Minibinder variants against a dipeptide ABC transporter ATP-binding protein

The target was a dipeptide ABC transporter ATP-binding protein.

Target sequence: MSLLKVEHLIRYFSLKAGLTVHAVDDLSFSLEKGKTLGLVGESGCGKSTVGRAVLRLLDRFPGKSDGKIIFDGQDLNQVDKKVLGEIRKDMQMVFQNPYSALNPRINAGRAVQEPLNIYNIGLKPKRKEVVKDIFKEVGLEEYHMKRYPHEFSGGQRQRICVARALALEPKLIIADEPTSALDVSIQAQIINLLKELQEKRGLSFIFISHDLNIVENVSDDIAIMYLGQIVEHGPADAIFNNPKHPYTHALLSATPVADPDLEKRQVHIEGEVPSPINPPKGCRFHTRCPYKKDDCSSTEPEFKTIDGRLVSCHNPL

Starting binder sequence: MRELMELLQKFVENREPEASEKNRKVLKRISKKPGDEGKFAQAILDTYEEDPDLFLDVVRSMQ

Here is the predicted structure of the unmutated complex.
Amino acid sequence: MSLLKVEHLIRYFSLKAGLTVHAVDDLSFSLEKGKTLGLVGESGCGKSTVGRAVLRLLDRFPGKSDGKIIFDGQDLNQVDKKVLGEIRKDMQMVFQNPYSALNPRINAGRAVQEPLNIYNIGLKPKRKEVVKDIFKEVGLEEYHMKRYPHEFSGGQRQRICVARALALEPKLIIADEPTSALDVSIQAQIINLLKELQEKRGLSFIFISHDLNIVENVSDDIAIMYLGQIVEHGPADAIFNNPKHPYTHALLSATPVADPDLEKRQVHIEGEVPSPINPPKGCRFHTRCPYKKDDCSSTEPEFKTIDGRLVSCHNPL
Amino acid sequence: MRELMELLQKFVENREPEASEKNRKVLKRISKKPGDEGKFAQAILDTYEEDPDLFLDVVRSMQ
């Protein structure tokens, strides 16, 4: 039933002077087939690390990796390299900046065809027909296939990146801040495209964003991250309507946008974000929490099930 | 630490040489702050100085 199950994921980065960044520090979640999980938090909370760790994109960097990633019933640490290579076709990523995601020296059609060439999918003459169909599906025309990246708007470049991610017919797409480099009207178009593709193809998404309005729009479930950990996780509507973690509550208490054309809600809270090198003991949010009590600074809270969601807080709201 | 994390995001968002140099100067200023923010910023700056392409890959991965 679950497409993805992540258990006790740890990913640290080793830096100079013996410093260790605890980018992802023991978190767990699952994603059902055909659903979207929104992954939300302040800048530097580790949300992009989670996405890249799931896709096994971090193995070459210095640091520590631990935990279990089970994709479509298969533990990624227990399969051989050949099977892992097949599984990787099923997990694709759409990166944040479409202006840097495309090779300026190859045309859009070749960019989208490249995964098929690398994995030797189908007969070579027929790959162009597959690409043509994908272009139509993402709202581009066949004649766009011969154009180069500089001939496209940011929105069109992102449609090409989405098309490239679709080439191997994935089950999971991790969209890492896919609209943050785009203006507001184009963001809505890209979001609608992703929702249409999900419905048509049965895609599952992990949607990484700091924009609460976008996350509320696209997500079935959300996970709120703070300093390498998940603090609240469950159905998006339950959490948005009645947050139970003080951090989530603070994020969602921002004044509603009166003019959506002029402002988007930022994931932003007053006070200093603690160090990911020396994270606070106990509840990591305790240094900024107005509801702090004695145990919050010494004992890590366990998850509690409250009103259909998980909350890691000694005294949920 | 918020200033540093937001700066790292700017490195990822714009890789043009002039923007990267501006961001490097801000990183160097942050590296002089006391406490963990300064230490972390210095370690990141040292990585950037040794291998700027590797630095960007690492910073993207930490976001």
């Amino acid at each position: 039933m679950s497409l993805l199950k992540v258990e006790h994921l740890i990913r640290y980065f080793s830096l100079k002077a013996g410093l260790t960044v605890h980018a992802v520090d023991d978190l767990s979640f699952s994603l059902e087939k055909g659903k979207t999980l929104g992954l939300v938090g302040e800048s530097g909370c580790g949300k992009s690390t989670v996405g890249r760790a799931v896709l096994r994109l971090l193995d070459r960097f210095p640091g520590k990796s631990d935990g279990k990633i089970i994709f479509d019933g298969q533990d990624l640490n227990q399969v051989d390299k050949k099977v892992l290579g097949e599984i990787r076709k099923d997990m694709q990523m759409v990166f944040q900046n479409p202006y840097s995601a495309l090779n300026p020296r190859i045309n859009a059609g070749r960019a989208v065809q490249e995964p098929l060439n690398i994995y030797n999918i189908g007969l070579k003459p027929k790959r162009k027909e597959v690409v043509k169909d994908i272009f139509k599906e993402v709202g581009l025309e066949e004649y766009h296939m011969k154009r180069y990246p500089h001939e496209f708007s940011g929105g069109q470049r992102q449609r090409i990146c989405v098309a490239r991610a679709l080439a191997l017919e994935p089950k999971l797409i991790i969209a890492d801040e896919p609209t943050s480099a785009l203006d507001v009207s184009i963001q809505a178009q890209i979001i609608n495209l992703l929702k249409e593709l999900q419905e048509k193809r049965g895609l599952s998404f992990i949607f990484i964003s700091h924009d609460l309005n976008i996350v509320e729009n696209v997500s079935d479930d959300i996970a709120i991250m703070y300093l390498g950990q998940i603090v609240e996780h469950g159905p998006a509507d339950a959490i948005f309507n009645n947050p139970k973690h003080p951090y989530t509550h603070a994020l969602l208490s921002a004044t509603p946008v009166a003019d959506p054309d002029l402002e988007k809600r930022q994931v932003h809270i007053e006070g200093e974000v603690p160090s990911p090198i020396n994270p606070p003991k106990g509840c990591r949010f305790h240094t900024r929490c107005p509801y702090k009590k004695d145990d919050c600074s010494s004992t890590e809270p366990e998850f509690k099930t409250i009103d259909g969601r998980l909350v890691s807080c000694h005294n949920p709201l | 630490m918020r200033e540093l994390m937001e700066l790292l995001q700017k490195f990822v968002e714009n890789r043009e040489p002039e923007a990267s140099e501006k961001n490097r100067k801000v990183l160097k200023r942050i590296s002089k702050k006391p406490g963990d923010e300064g230490k972390f910023a210095q370690a990141i700056l040292d990585t950037y100085e040794e291998d700027p392409d590797l630095f960007l890959d690492v910073v993207r991965s930490m976001q």

All structures and changes in binding were predicted computationally, not measured in the lab.

The first mutant carried Arg60Glu in binder helix 4, where the arginine's backbone had hydrogen-bonded to target Arg52. Its predicted association with the target was favored over the starting design's. Glu60 formed a salt bridge with Arg52, and replacing a like charge with an opposite one probably outweighed a lost backbone bond between binder Gln63 and target Ser48. This mutant became the parent sequence.

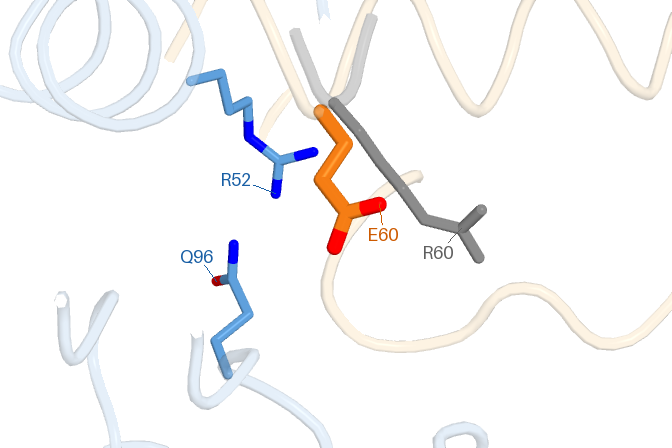
Arg60Glu near target Arg52 and Gln96, with the old side chain gray, the new one orange and target residues blue. The close-ups each come from a single predicted structure, whose polar contacts are dashed; the text goes by what most predictions agree on, which may be fewer bonds.

Met1Gln altered the binder's N-terminal residue, which had rested against target Val273, Ser275 and Pro276. The modelled hold on the target was far looser, and the change was dropped. The binder could not be placed reliably, perhaps because a polar amide suited this largely nonpolar patch poorly.

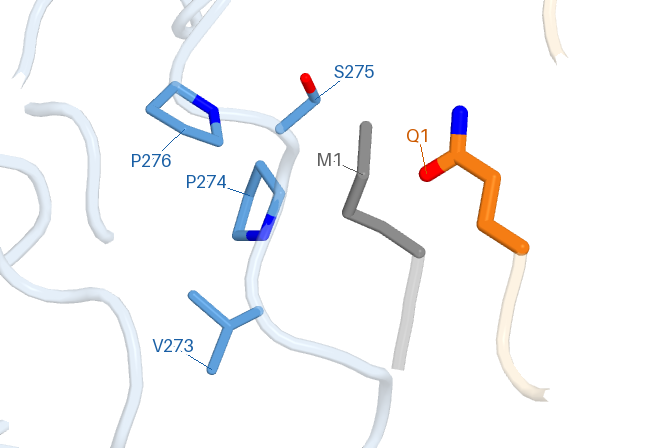
Met1Gln beside the target loop from Val273 to Pro276.

Phe40Gln and Asp46Gln came together in binder helix 3. Phe40 had sat among target Leu15, Val21, Pro276 and Ile277, and Asp46 against target Lys16. The pair hurt predicted binding badly and was discarded. No dependable complex emerged. Putting a polar group in a hydrophobic cluster was a plausible cause, but neither change was tested alone.

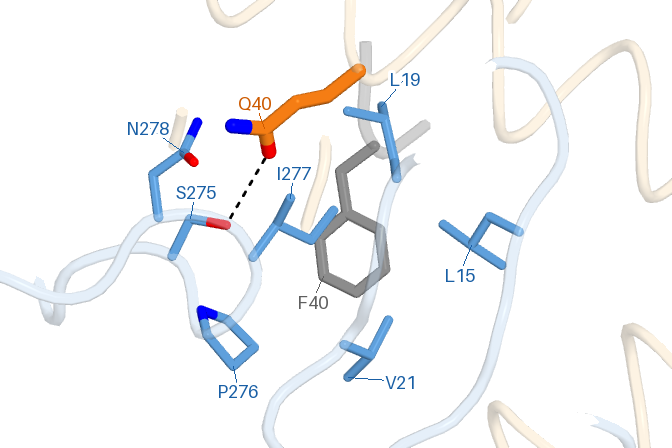
Phe40Gln among target Leu15, Val21, Pro276 and Ile277.

Arg2Ile, in binder helix 1, replaced an arginine that had hydrogen-bonded to the backbone of target Gly271 and lain near the like charge of target Arg288. Once it was in the sequence, expected affinity was far lower, so the parent sequence stood. The binding geometry was too uncertain to interpret, though a hydrophobic, beta-branched residue may have suited this polar helix start poorly.

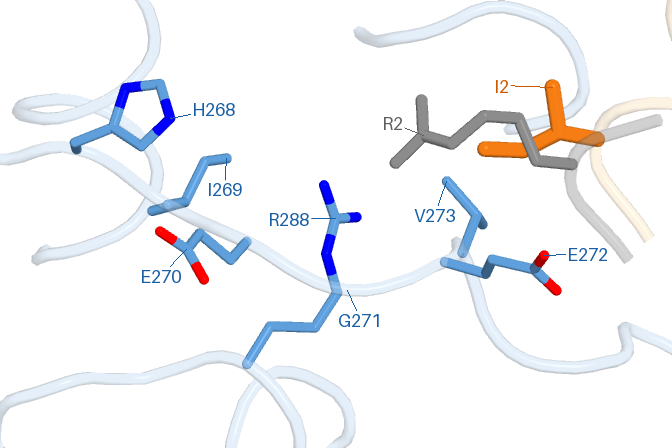
Arg2Ile near target Gly271, Val273 and Arg288.

Asp36Leu, in binder helix 3, removed a side chain hydrogen-bonded to target Ser275 and Asn278. Computed affinity declined from the parent sequence, and Asp36 stayed. Leucine touched target Ser275 and Ile277, while binder Met5 lost target Pro276. New contacts elsewhere apparently did not repay the hydrogen bonds that leucine could not make.

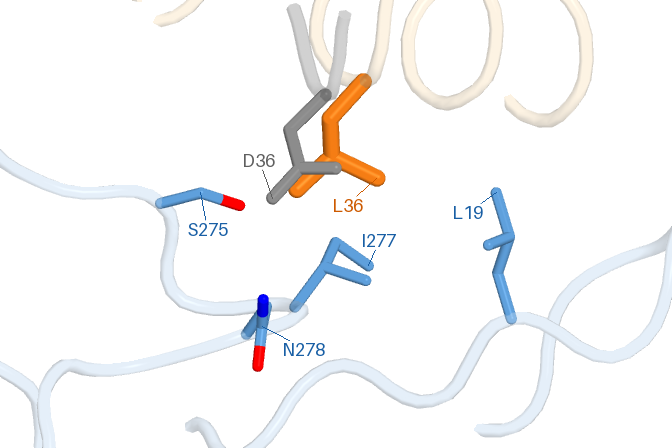
Asp36Leu beside target Ser275, Ile277 and Asn278.

Asp57Glu lengthened a residue in binder helix 4 that had formed a salt bridge with target Arg60 and touched target Phe61. Carrying it, the binder was predicted to bind much like the parent sequence, which was retained. Glu57 paired with target Arg52 instead and met target Phe13, Leu58 and Phe61, suggesting a roughly even trade of salt bridges.

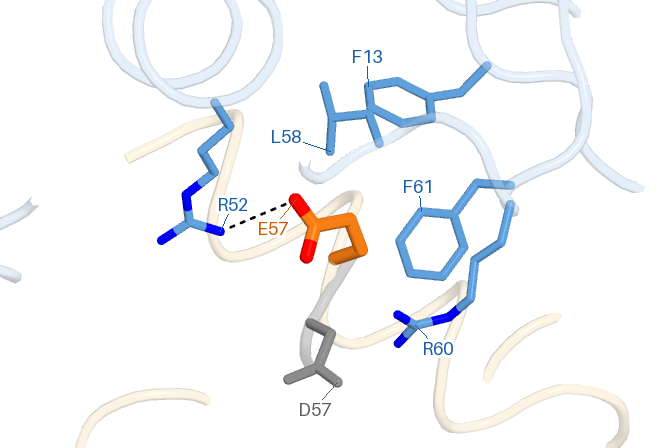
Asp57Glu with target Phe13, Arg52, Leu58, Arg60 and Phe61.

Phe40Met replaced the binder's aromatic ring amid target Leu15, Val21, Pro276 and Ile277. For this mutant, predicted association was favored over the parent sequence. Met40 kept all those partners but Leu15, and binder Ala43 reached target Lys16. A flexible side chain that was still hydrophobic may have let the helix settle more comfortably. The change was carried forward.

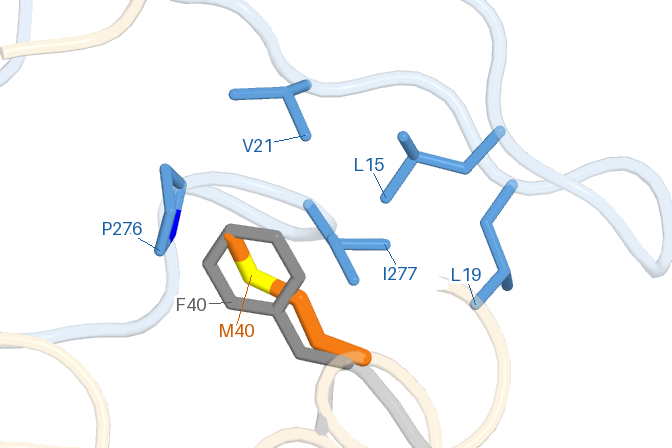
Phe40Met among target Leu15, Val21, Pro276 and Ile277.

Met1Leu changed the binder residue then lying against target Ser275 and Pro276. The computed effect was a far looser hold, and Met1 was kept. No trustworthy placement was found. With both glutamine and leucine faring badly, the site seemed to need methionine's slender, flexible shape as well as its hydrophobicity.

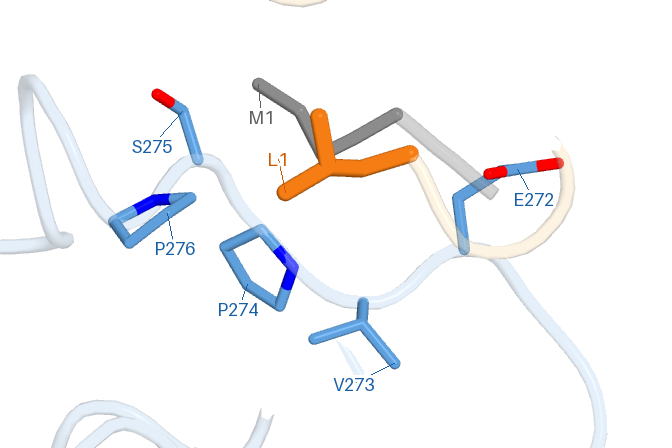
Met1Leu beside the target loop from Glu272 to Pro276.

Arg2Trp replaced the binder arginine, which at this stage touched target Val273 and remained near target Arg288. It hurt predicted binding and was set aside. Trp2 leaned on target His268 instead. Removing the like charge was not sufficient, possibly because a bulky, mostly nonpolar ring fitted poorly beside the target loop.

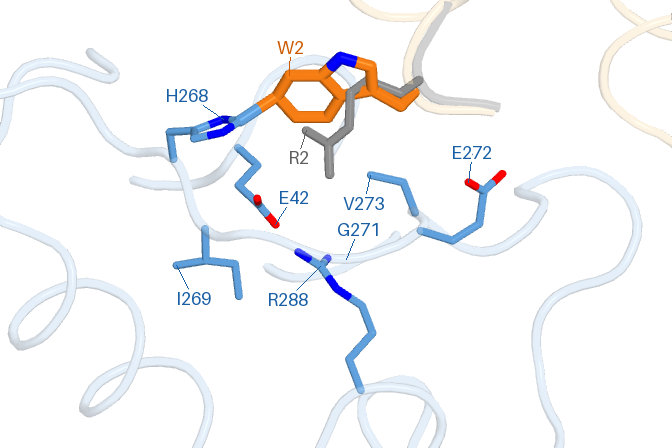
Arg2Trp near target His268, Val273 and Arg288.

Asp57Glu was tried again, now alongside Met40, with binder Asp57 still contacting target Arg60 and Phe61. With the change in place, expected affinity was essentially unchanged, and Asp57 stayed. This time glutamate kept both partners, suggesting that either acidic side chain could serve.

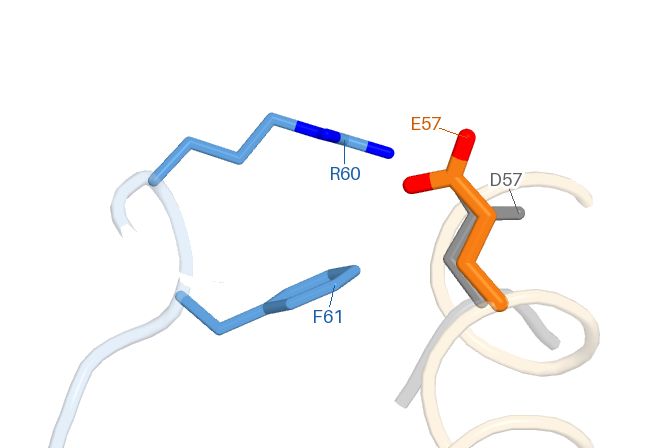
Asp57Glu beside target Arg60 and Phe61.

Ile44Leu altered a residue in binder helix 3 that had only grazed target Leu15. Computed affinity showed an improvement over the parent sequence. Leu44 made fuller contact with Leu15, probably because branching farther from the backbone brought its methyl groups within reach. Binder Arg2 also gained a salt bridge with target Glu42. The change joined the parent sequence.

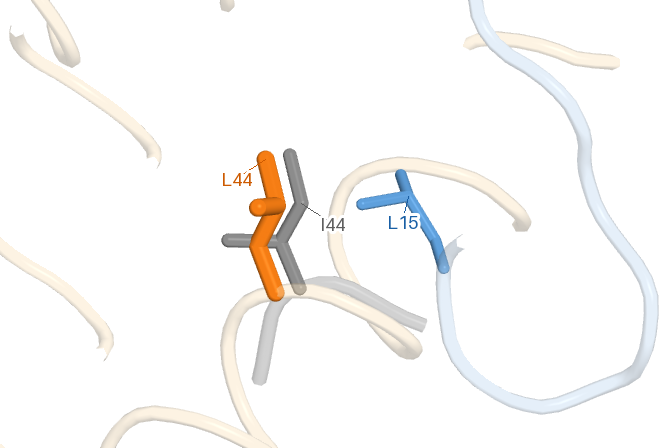
Ile44Leu next to target Leu15.

Glu50Gln neutralized a residue in binder helix 3 that had formed a salt bridge with target Lys16. The mutant was predicted to bind about as well as the parent sequence and was not adopted. Gln50 hydrogen-bonded to the same lysine, so a neutral polar partner appeared sufficient.

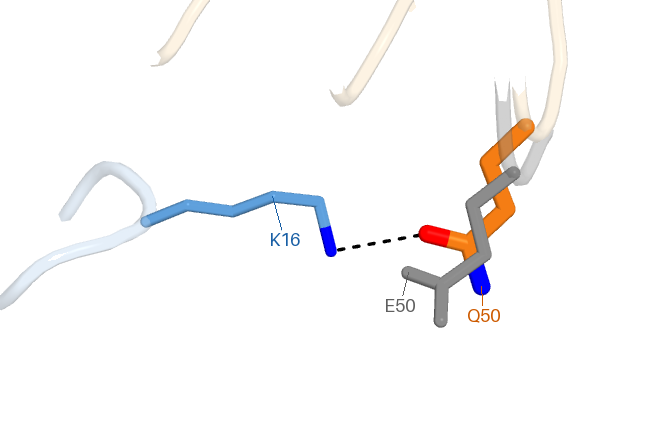
Glu50Gln next to target Lys16.

Gln63Gly trimmed the binder's C-terminal residue, which had hydrogen-bonded to target Ser43 and, backbone to backbone, to target Gly46. Predicted association was disfavored relative to the parent sequence, so Gln63 remained. Glycine only skimmed the target from Gly44 to Thr49. Losing the side chain and gaining flexibility probably loosened this end.

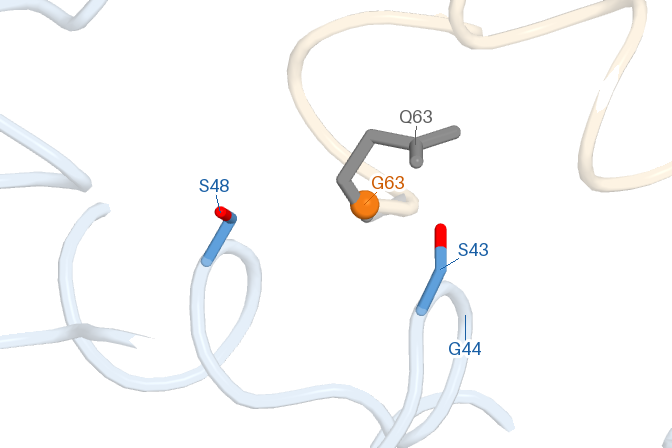
Gln63Gly near target Ser43, Gly44 and Ser48.

Gln9Glu added a charge in binder helix 1, where glutamine had hydrogen-bonded to target Gln96. The modelled hold was neither appreciably tighter nor looser, and the parent sequence stood. Glu9 bonded to target Ser43 instead, apparently exchanging one polar contact for a comparable one.

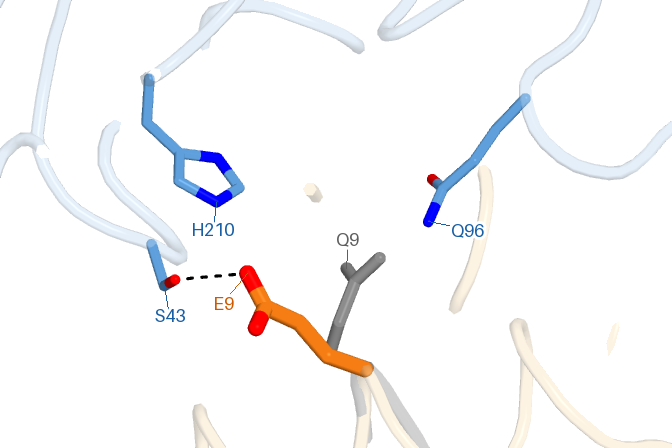
Gln9Glu with target Ser43, Gln96 and His210.

Arg2Ser and Met5Trp came together in binder helix 1. Arg2 had paired with target Glu42 and touched target Val273 near Arg288, while Met5 had rested on target Pro276. The pair helped predicted binding, and both were carried forward. Ser2 hydrogen-bonded to the backbone of Val273, and Trp5 lay against target Ser43 and Gly44. A small polar residue free of charge repulsion, a broad ring covering the loop, or both could have been responsible.

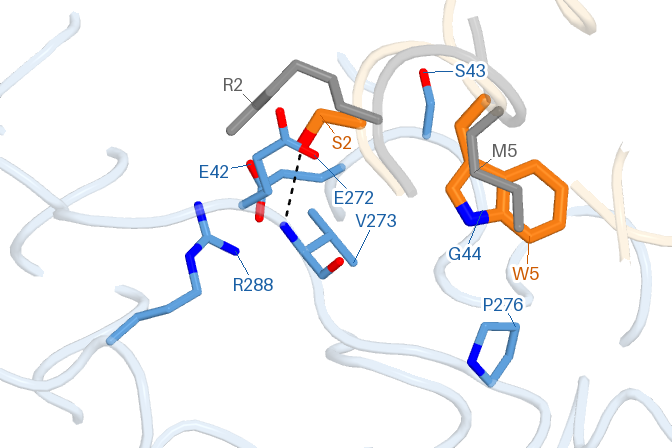
Arg2Ser and Met5Trp with target Glu42, Ser43, Gly44, Val273, Pro276 and Arg288.

Met62His and Gln63Leu changed the binder's C-terminal end. Met62 had touched target Phe13 and Val21, and Gln63 had made backbone hydrogen bonds with target Gly46 and Lys47. Once both were in the sequence, expected affinity was far lower, and neither was kept. His62 met target Ala23 instead, and the Leu63 backbone bonded to target Ser48. Binder Met1 also lost target Val273. Lost hydrophobic contact and a shifted terminus were plausible causes, but the two changes could not be separated.

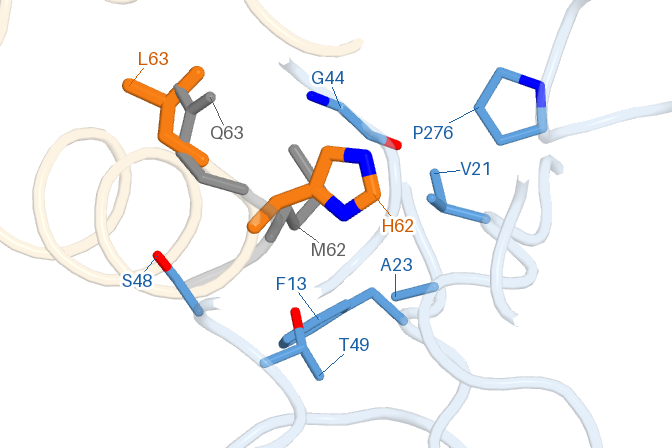
Met62His and Gln63Leu near target Phe13, Val21, Ala23 and Ser48.

Thr47Ile altered a residue in binder helix 3 that had only brushed target Lys16. Computed affinity declined steeply from the parent sequence, and the change was dropped. Ile47 contacted target Phe13 and Phe61, with the binder sitting differently on the target. The added hydrophobic surface may have encouraged a less favorable arrangement, though these contacts alone did not explain the loss.

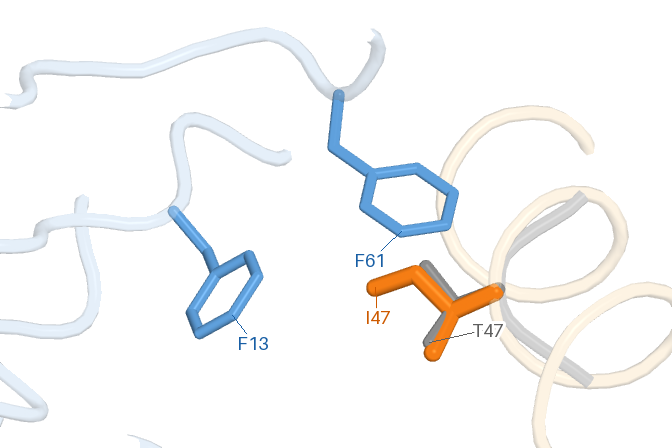
Thr47Ile near target Phe13 and Phe61, with the old binder overlaid on the new placement.

The best design overall combined Arg2Ser, Met5Trp, Phe40Met, Ile44Leu and Arg60Glu. It was predicted to bind far better than the starting design, with a confidently modelled interface.

Final binder sequence: MSELWELLQKFVENREPEASEKNRKVLKRISKKPGDEGKMAQALLDTYEEDPDLFLDVVESMQ

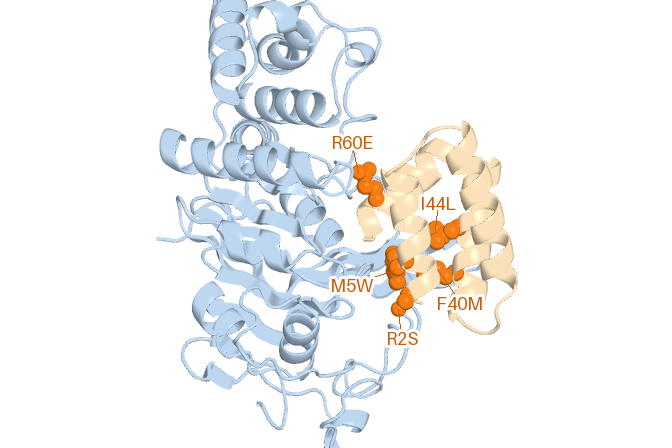
The final complex, with the target pale blue, the binder pale orange and side chains that differ from the start as orange spheres.

Overall, the predictions favored hydrophobic binder side chains over target Phe13, Leu15, Val21 and Ile277, supplied by Met40, Leu44 and Met62, with binder Leu54 and Val58 against target Phe61. Along the target loop from Glu272 to Asn278, they favored methionine at binder position 1 and a hydrogen-bonding aspartate at 36. Ser2 and Trp5 were favored as a pair. An acidic residue at binder position 60 suited target Arg52, and glutamine at 63 kept the binder's backbone bonded to target Gly46 and Lys47. Binder positions 9 and 50 accepted glutamine or glutamate, and 57 accepted either acid.

The predictions argued against glutamine or leucine at binder position 1, isoleucine or tryptophan at 2, leucine at 36, isoleucine at 47 and glycine at 63. Polar replacements at 40 and 62 also looked unfavorable, though each was tested only alongside a second change.